Engineer: The target is sporulation protein YqfC from Eubacteriales, with this sequence: MKNPVKNRKKDVEMLADSIGIPGTSVSLPVLTLIGNKEMYIENIKSIMEYDDTCVKVLTRRGVVYIAGERLDIGYLDEDEISIKGKIIEITFD

The starting binder is a nanobody of 123 residues: QVQLVESGGGLVQAGGSLRLSCAASGATDILYTMTWFRQAPGKEREFVAAVIPKDDLTTYLPSVKGRFTISRDNAKNTVYLQMSSLKPEDTAVYYCGGANDYSARYEESVDYWGQGTQVTVSS

Co-folded model of the target and the binder:
Amino acid sequence: MKNPVKNRKKDVEMLADSIGIPGTSVSLPVLTLIGNKEMYIENIKSIMEYDDTCVKVLTRRGVVYIAGERLDIGYLDEDEISIKGKIIEITFD
Amino acid sequence: QVQLVESGGGLVQAGGSLRLSCAASGATDILYTMTWFRQAPGKEREFVAAVIPKDDLTTYLPSVKGRFTISRDNAKNTVYLQMSSLKPEDTAVYYCGGANDYSARYEESVDYWGQGTQVTVSS
Repeated sequence: MKNPVKNRKKDVEMLADSIGIPGTSVSLPVLTLIGNKEMYIENIKSIMEYDDTCVKVLTRRGVVYIAGERLDIGYLDEDEISIKGKIIEITFD
Repeated sequence: QVQLVESGGGLVQAGGSLRLSCAASGATDILYTMTWFRQAPGKEREFVAAVIPKDDLTTYLPSVKGRFTISRDNAKNTVYLQMSSLKPEDTAVYYCGGANDYSARYEESVDYWGQGTQVTVSS
């Protein structure tokens, strides 16, 4: 059996946009912050840039820019990243 | 356990190039991040570059970005640091590191170290 969540997520997202179903499990980026020291971003496409002051994450809705100090990656898989450090600013383009 | 062996250091004139190698052996499938640090005489060990081999994601110390390139050879479990436009301030012992975690920009996050290779840049 293929990974049904990942393959069907794209199809379901197209339908959900057209009929208004909530998209938290559909490819919209979901950001979760634990204070200003750790954050998680779900439903990402790729990491565009990563250093100790900046992480740039490509999502279906554009680039999420995370600025901070002592930034590092805590966890990374195909569509999720966690970022540790002192998070100062989150910008959406 | 994991063993890391650096090679490729030496004496080079300013403006020159060197390629460092770090061969990993043993239980290397637990290494999520491979990293290079350096330590000049009288200074603390300083982060230089890291790569997450599975994703080929890289990050660099700002002062070496554009001059140094970290890369890997999946077949050999080897990580390279290509150093170009070398300056006397790049003189240091270069250490290869490996981490059981994605977090490897800081010395305390590194789980395995090599013995280091000397790079000397003369003017």

How does it sit on the target?

Analyst: It has no reliable predicted pose. Every structure and outcome here is computed, and none comes from measurement. Residues are numbered sequentially along each chain, without an antibody numbering scheme, and all mutations are in the binder.

Engineer: The first candidate combines T59→N in CDR2 with Y102→I and Y106→Q in CDR3, where no contacts can yet be assigned. Does it leave binding intact?

Analyst: No, it impairs predicted binding. Two aromatic rings are removed, but the pose is still unresolved, so contacts offer no explanation. The starting design remains the current lead.

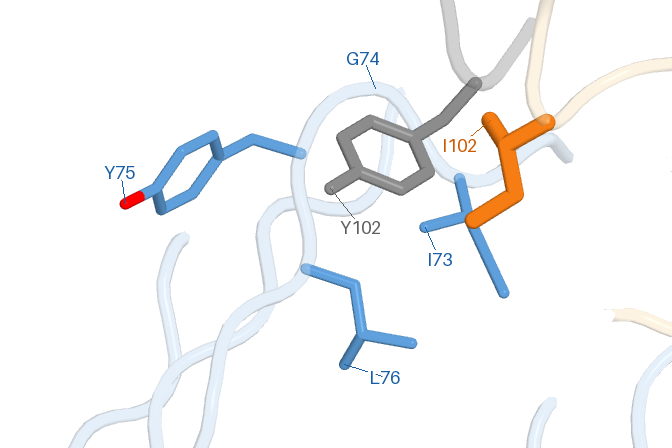
Y102→I is shown near target I73, G74, Y75 and L76, with the old side chain gray, the new one orange and target residues blue. Each close-up shows one of several predicted models, with close polar atoms joined by dashes; the description keeps to bonds found in a majority of the models.

Engineer: From the same unplaced start, does D55→A in CDR2, with D101→S and Y102→D in CDR3, cost us anything in binding?

Analyst: No, it gains predicted binding, and all three mutations enter the current lead. A pose emerges in which binder D102 rests against target L76 and hydrogen-bonds to its backbone. Binder A55 grazes target I47 and L76, while S101 has no consistent partner. Alanine may suit that hydrophobic patch better than a charged aspartate, though no mutation can be credited alone.

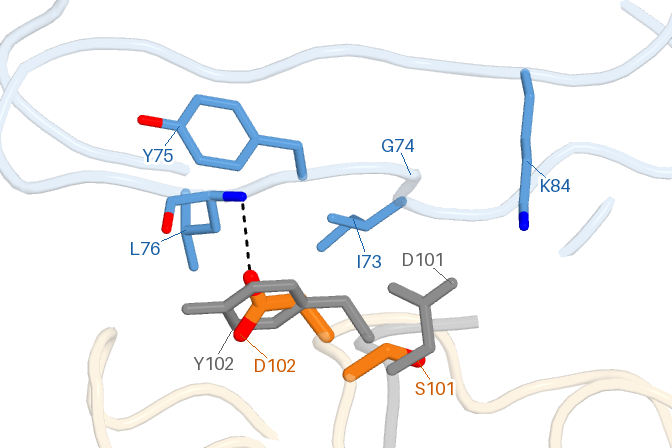
Y102→D and D101→S are shown with target I73, G74, Y75, L76 and K84.

Engineer: Binder L57 lies against target I47 and Y50. Binder Y106 meets target R70 and D72 and hydrogen-bonds to the L71 backbone, while S109 brushes target D72 and K84. Can L57→V, Y106→R and S109→L be regarded as beneficial?

Analyst: No, they are predicted to be detrimental. V57 and L109 hold no lasting contact, and R106 only skims target D72. Binder S103 trades its hydrogen bonds to target I73 and K84 for one to D72. Losing the tyrosine's flat packing surface may unsettle the loop.

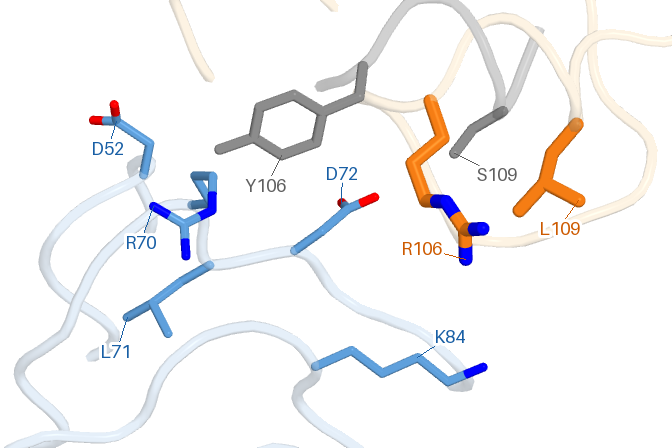
Y106→R and S109→L appear beside target D52, R70, L71, D72 and K84.

Engineer: In the current lead, S103 hydrogen-bonds to target K84 and the I73 backbone, and the backbone of binder A104 bonds to target D72, which the Y106 ring also touches. How do S103→H, A104→H and Y106→W look for binding?

Analyst: Poor; predicted binding deteriorates sharply, and no dependable pose remains. All three side chains grow, probably crowding a loop that lies close against the target's strand.

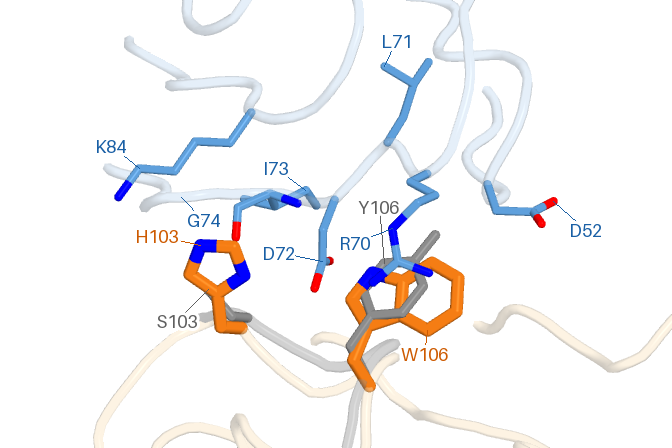
S103→H and Y106→W are drawn with target D52, R70, L71, D72, I73, G74 and K84.

Engineer: Take L57→V, at target I47 and Y50, with A99→I and S109→D. Binder A99 has no regular contact, and S109 just reaches target D72 and K84. Does this leave binding intact?

Analyst: Yes, and it improves predicted binding, so all three join the current lead. V57 keeps leucine's packing partners. D109 forms a salt bridge with target K84, which plausibly outweighs repulsion from nearby target D72. I99 stays off the interface, while binder A55 now packs against target L76 and binder Y106 against target K84. The individual contributions cannot be separated.

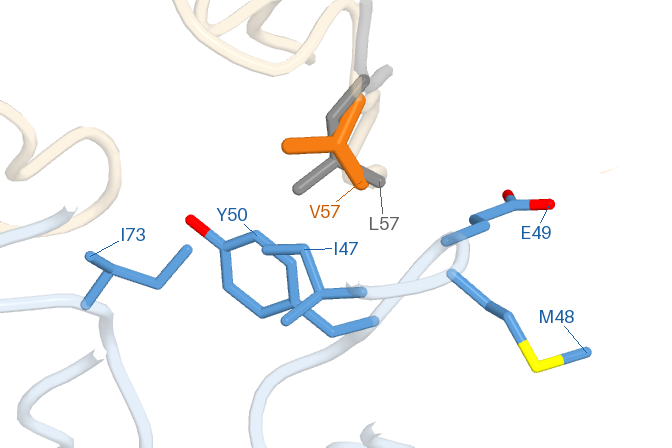
L57→V is shown among target I47, M48, E49, Y50 and I73.

Engineer: Binder K54 hydrogen-bonds to the backbone of target L76, whereas binder I30 and N100 have no stable partners. Do I30→S, K54→S and N100→T cost us anything?

Analyst: Yes, much of the predicted binding is lost. Yet S54 keeps that bond and packs against target L76. Binder S103 gains a backbone-to-backbone bond with target I73, while binder Y106 leaves target K84 and shifts its hydrogen bond from the R70 backbone to that of L71. These modest rearrangements do not explain so large a drop.

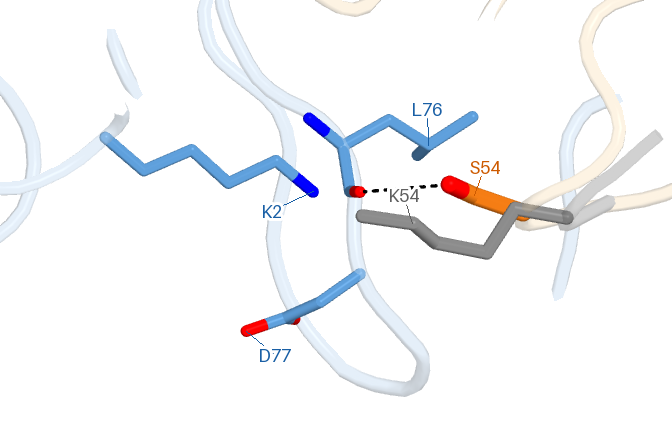
K54→S appears with target K2, L76 and D77.

Engineer: Neither I30 nor Y32 in CDR1 consistently touches the target. Can I30→S with Y32→K be regarded as beneficial?

Analyst: No, the pair is predicted to be inconsequential. Neither new side chain engages the target, which probably explains the similar result. The current lead stays as it is.

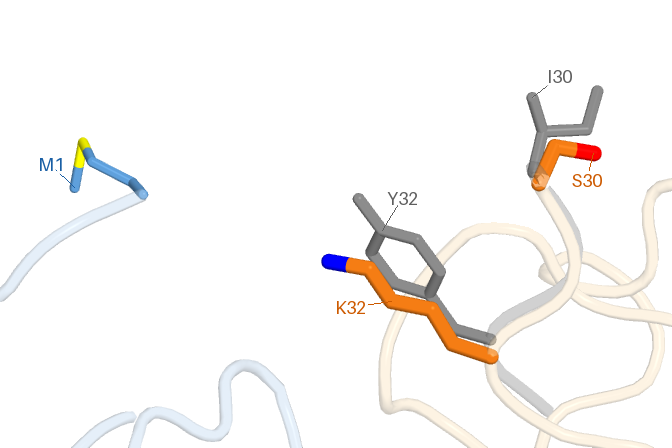
Y32→K and I30→S are shown with target M1.

Engineer: Binder D102 lies against target Y75 and L76 and bonds to the L76 backbone, S103 bonds to target I73 and K84, and binder Y32 has no partner. How do Y32→F, D102→N and S103→Y look?

Analyst: Poor; modelled binding deteriorates greatly, and the binder cannot be placed with confidence. Tyrosine may not fit where serine's small hydroxyl reaches the target backbone, though removing the charge at 102 could also matter.

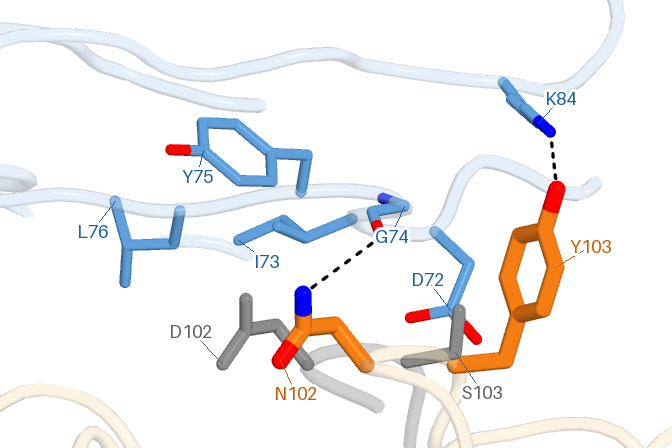
S103→Y and D102→N appear beside target D72, I73, G74, Y75, L76 and K84.

Engineer: Binder R105 lies across target Y50, D51, D52 and D72, forming a salt bridge with D52 and bonding through its own backbone to D72. Binder V57 touches target I47 and Y50. Do V57→I and R105→P leave binding intact?

Analyst: No, they severely impair predicted binding and leave no clear pose. Proline is the likelier cause, since it lacks both the positive charge and a backbone NH, and it restricts the loop's shape. Its effect is not isolated, however.

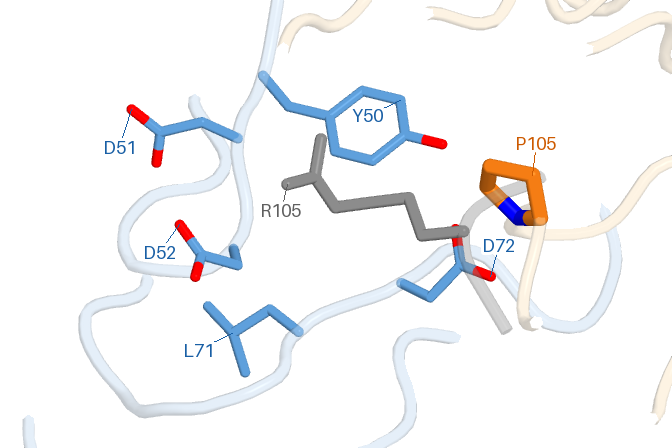
R105→P is laid onto the earlier design's pose, beside target Y50, D51, D52, L71 and D72.

Engineer: Binder S103 and D109 both engage target K84, with the serine also bonding to target I73. Do S103→L and D109→K cost us anything?

Analyst: Yes, the predicted loss is large, and the pose becomes uncertain. Leucine's side chain cannot hydrogen-bond, and lysine would face target K84 with a like charge, so both interactions with that residue probably fail.

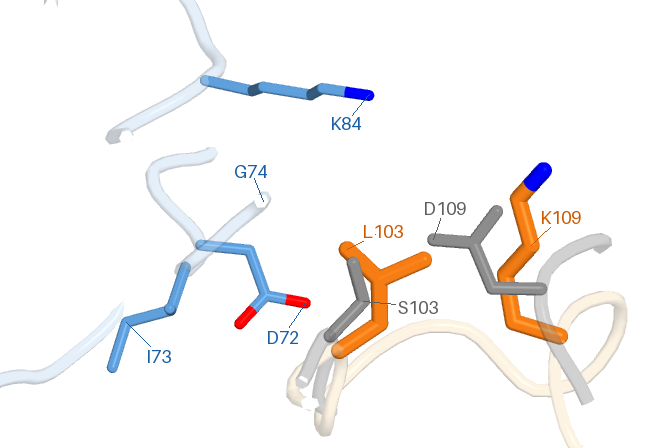
S103→L and D109→K are drawn with target D72, I73, G74 and K84.

Engineer: Consider S103→T with R105→P, changing the serine at target I73 and K84 and the arginine between target D52 and D72. Can that be regarded as beneficial?

Analyst: No, it is predicted to be highly detrimental, with no settled pose. Threonine keeps a hydroxyl but adds a branch. Because proline could account for the loss, this says little about whether threonine alone fits.

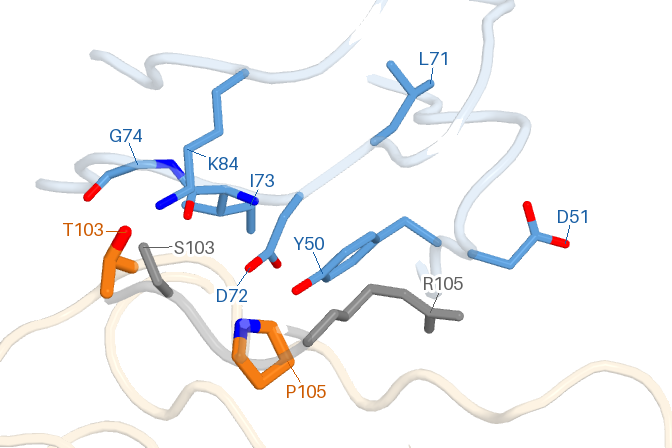
R105→P and S103→T are overlaid on the earlier design's pose, with target Y50, D51, L71, D72, I73, G74 and K84.

Engineer: Binder Y106 packs against target R70, D72 and K84 and bonds to the R70 backbone. V57 sits on target I47 and Y50, and binder Y32 is off the interface. How do Y32→S, V57→W and Y106→F look?

Analyst: Poor; computed binding falls steeply. W57 packs against target I47, M48 and E49 and bonds to the I47 backbone, but leaves Y50. F106 keeps only its packing with target R70 and D72, and S32 finds no partner. Binder R105 loses its salt bridge to target D52. The bulky tryptophan or the missing hydroxyl may shift the binder away from more valuable contacts.

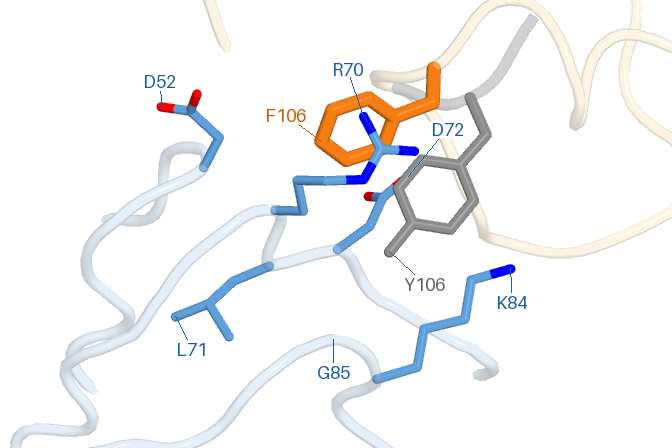
Y106→F is shown with target D52, R70, L71, D72, K84 and G85.

Engineer: Binder T59 touches target Y50 and bonds to its backbone, R105 bridges to target D52, and binder N100 has no regular contact. Do T59→S, N100→D and R105→G leave binding intact?

Analyst: No, predicted binding is badly impaired, and no trustworthy pose remains. Glycine removes the arginine's packing and charge, while the new aspartate adds negative charge to a loop facing an acidic site. Either could hurt, as could losing threonine's methyl group.

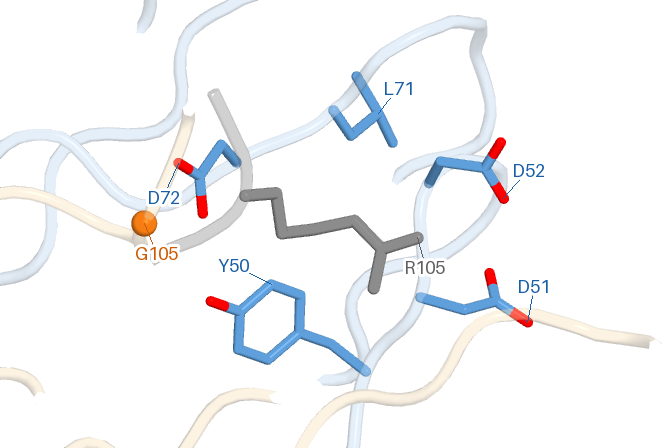
R105→G is laid onto the earlier design's pose, near target Y50, D51, D52, L71 and D72.

Engineer: Binder I52 rests on target Y50, while binder Y32 makes no lasting contact. Do Y32→F and I52→Y cost us anything?

Analyst: Yes, a great deal of predicted binding, along with a defined pose. A tyrosine ring may be too large for the space against target Y50, although a contribution from F32 cannot be excluded.

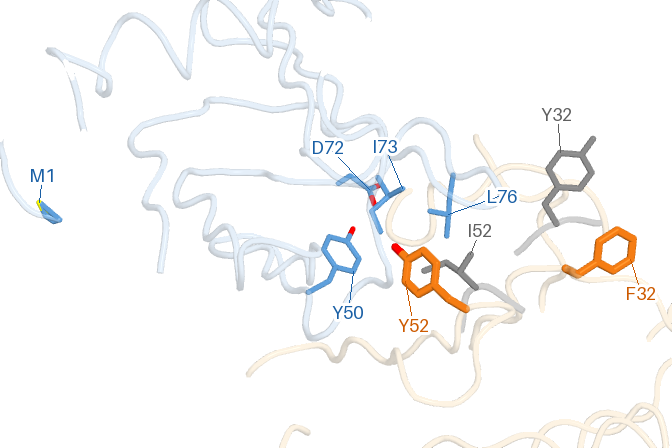
I52→Y and Y32→F appear with target M1, Y50, D72, I73 and L76.

Engineer: Binder D102 bonds to target L76, and the backbones of A104 and R105 bond to target D72. Can D102→G, A104→S and R105→W be regarded as beneficial?

Analyst: No, they are strongly detrimental in the prediction, and the placement is unresolved. Tryptophan cannot replace the salt bridge to target D52, and glycine removes the side chain at 102, probably loosening both ends of this segment.

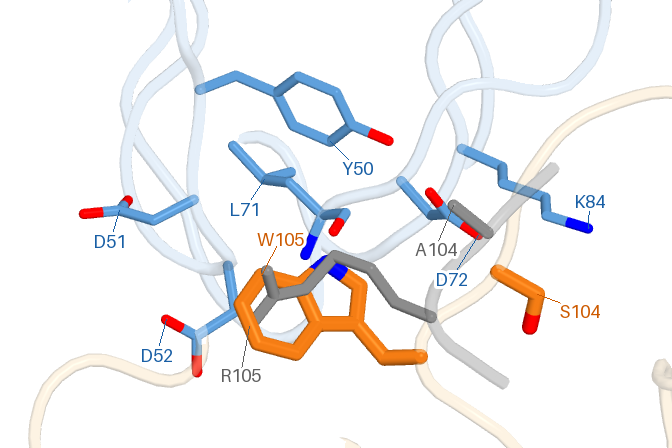
R105→W and A104→S are overlaid on the earlier design's pose, with target Y50, D51, D52, L71, D72 and K84.

Engineer: How do Y32→L and Y106→L look? The first tyrosine has no partner, and the second covers target R70, D72 and K84.

Analyst: Poor; predicted binding deteriorates heavily. L32 remains off the interface, while L106 loses target R70 and merely grazes D72 and K84. Binder A55 also loses its packing against target L76. Hydrophobicity alone seems insufficient at 106, where tyrosine offers more reach, a flat face and a hydroxyl.

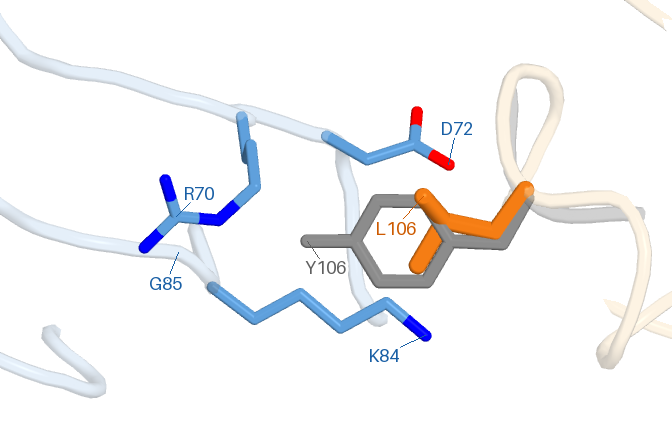
Y106→L is drawn beside target R70, D72, K84 and G85.

Engineer: D102→Y, S103→F and D109→F replace polar residues that engage target L76, I73 and K84. Do they leave binding intact?

Analyst: No, they greatly impair modelled binding, with no credible pose left. Phenylalanine can supply neither the serine's hydrogen bonds nor the salt bridge at 109, and three added rings probably crowd the loop.

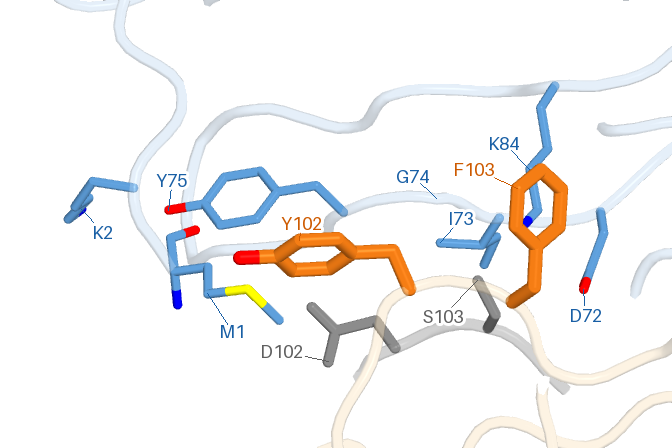
D102→Y and S103→F are laid onto the earlier design's pose, with target M1, K2, D72, I73, G74, Y75 and K84.

Engineer: Neither Y32 in CDR1 nor P53 in CDR2 holds a contact with the target. Do Y32→K and P53→L cost us anything?

Analyst: No, they gain predicted binding, and both enter the current lead. Neither new residue engages the target directly. Instead, binder I52 gains packing against target I73, and binder K54 exchanges its bond to the target L76 backbone for a salt bridge with D77. Binder A55 no longer packs against L76. Replacing proline may let CDR2 resettle, which fits the neutral result of the earlier pair containing Y32→K, but P53→L is not isolated.

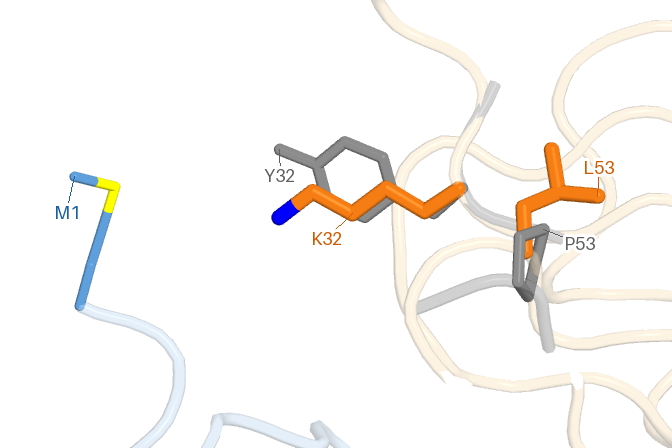
Y32→K and P53→L are shown with target M1.

Engineer: Binder S101 lightly touches target G74, and R105 still spans target Y50, D51, D52 and D72. Can S101→D with R105→Y be regarded as beneficial?

Analyst: No, the pair is predicted to be very detrimental, and the pose is no longer reliable. Both mutations make CDR3 more negative, which likely suits the target's aspartates poorly.

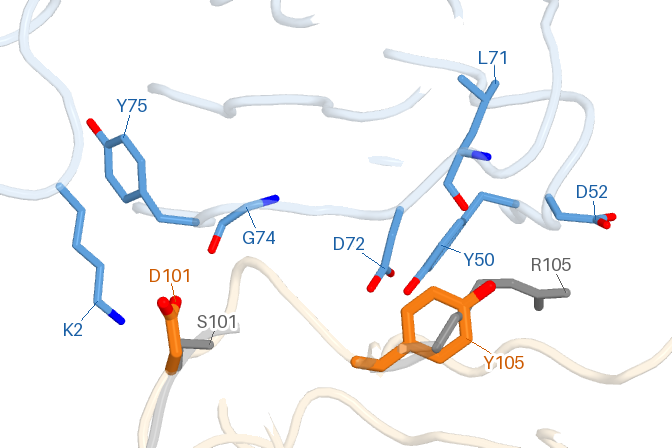
R105→Y and S101→D are overlaid on the earlier design's pose, with target K2, Y50, D52, L71, D72, G74 and Y75.

Engineer: Which design is best overall?

Analyst: The one carrying Y32→K, P53→L, D55→A, L57→V, A99→I, D101→S, Y102→D and S109→D. Its predicted binding is far better than the start's, and its interface is modelled with confidence. Its sequence is: QVQLVESGGGLVQAGGSLRLSCAASGATDILKTMTWFRQAPGKEREFVAAVILKADVTTYLPSVKGRFTISRDNAKNTVYLQMSSLKPEDTAVYYCGGINSDSARYEEDVDYWGQGTQVTVSS

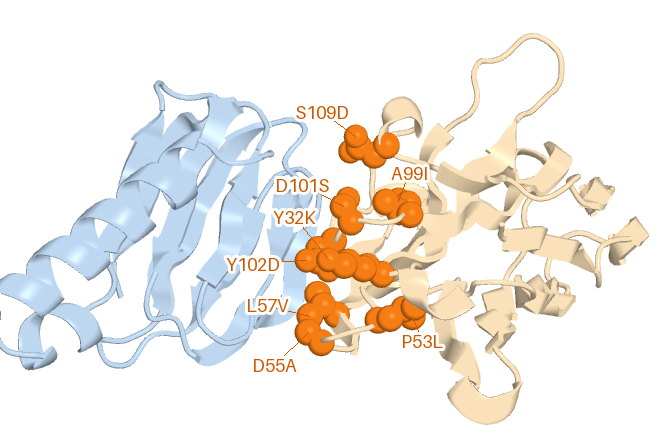
The whole final complex has the target in pale blue and the binder in pale orange, with side chains that differ from the start as orange spheres.

Engineer: What does this target want from a binder?

Analyst: The predictions favor a CDR3 lying closely along target R70 to L76. That means aspartate at binder 102 for the target L76 backbone, a small hydroxyl at 103 for target I73 and K84, and backbone bonds from 104 and 105 to target D72. They also favor arginine at 105 for target D52, tyrosine at 106 against target R70 and D72, and aspartate at 109 for target K84.

In CDR2, they favor moderately sized aliphatic residues at 52 and 57 over target I47, Y50 and I73, with threonine at 59 bonding to the Y50 backbone. Binder K54 pairs with target D77, and framework K65 with target E49. Positions without direct contacts, such as 53, may help arrange their neighbors.

They disfavor bulk at 103, large aromatics at 52 or 57, and replacing binder R105 or Y106. Since every candidate changes several residues, each single-position preference remains an inference.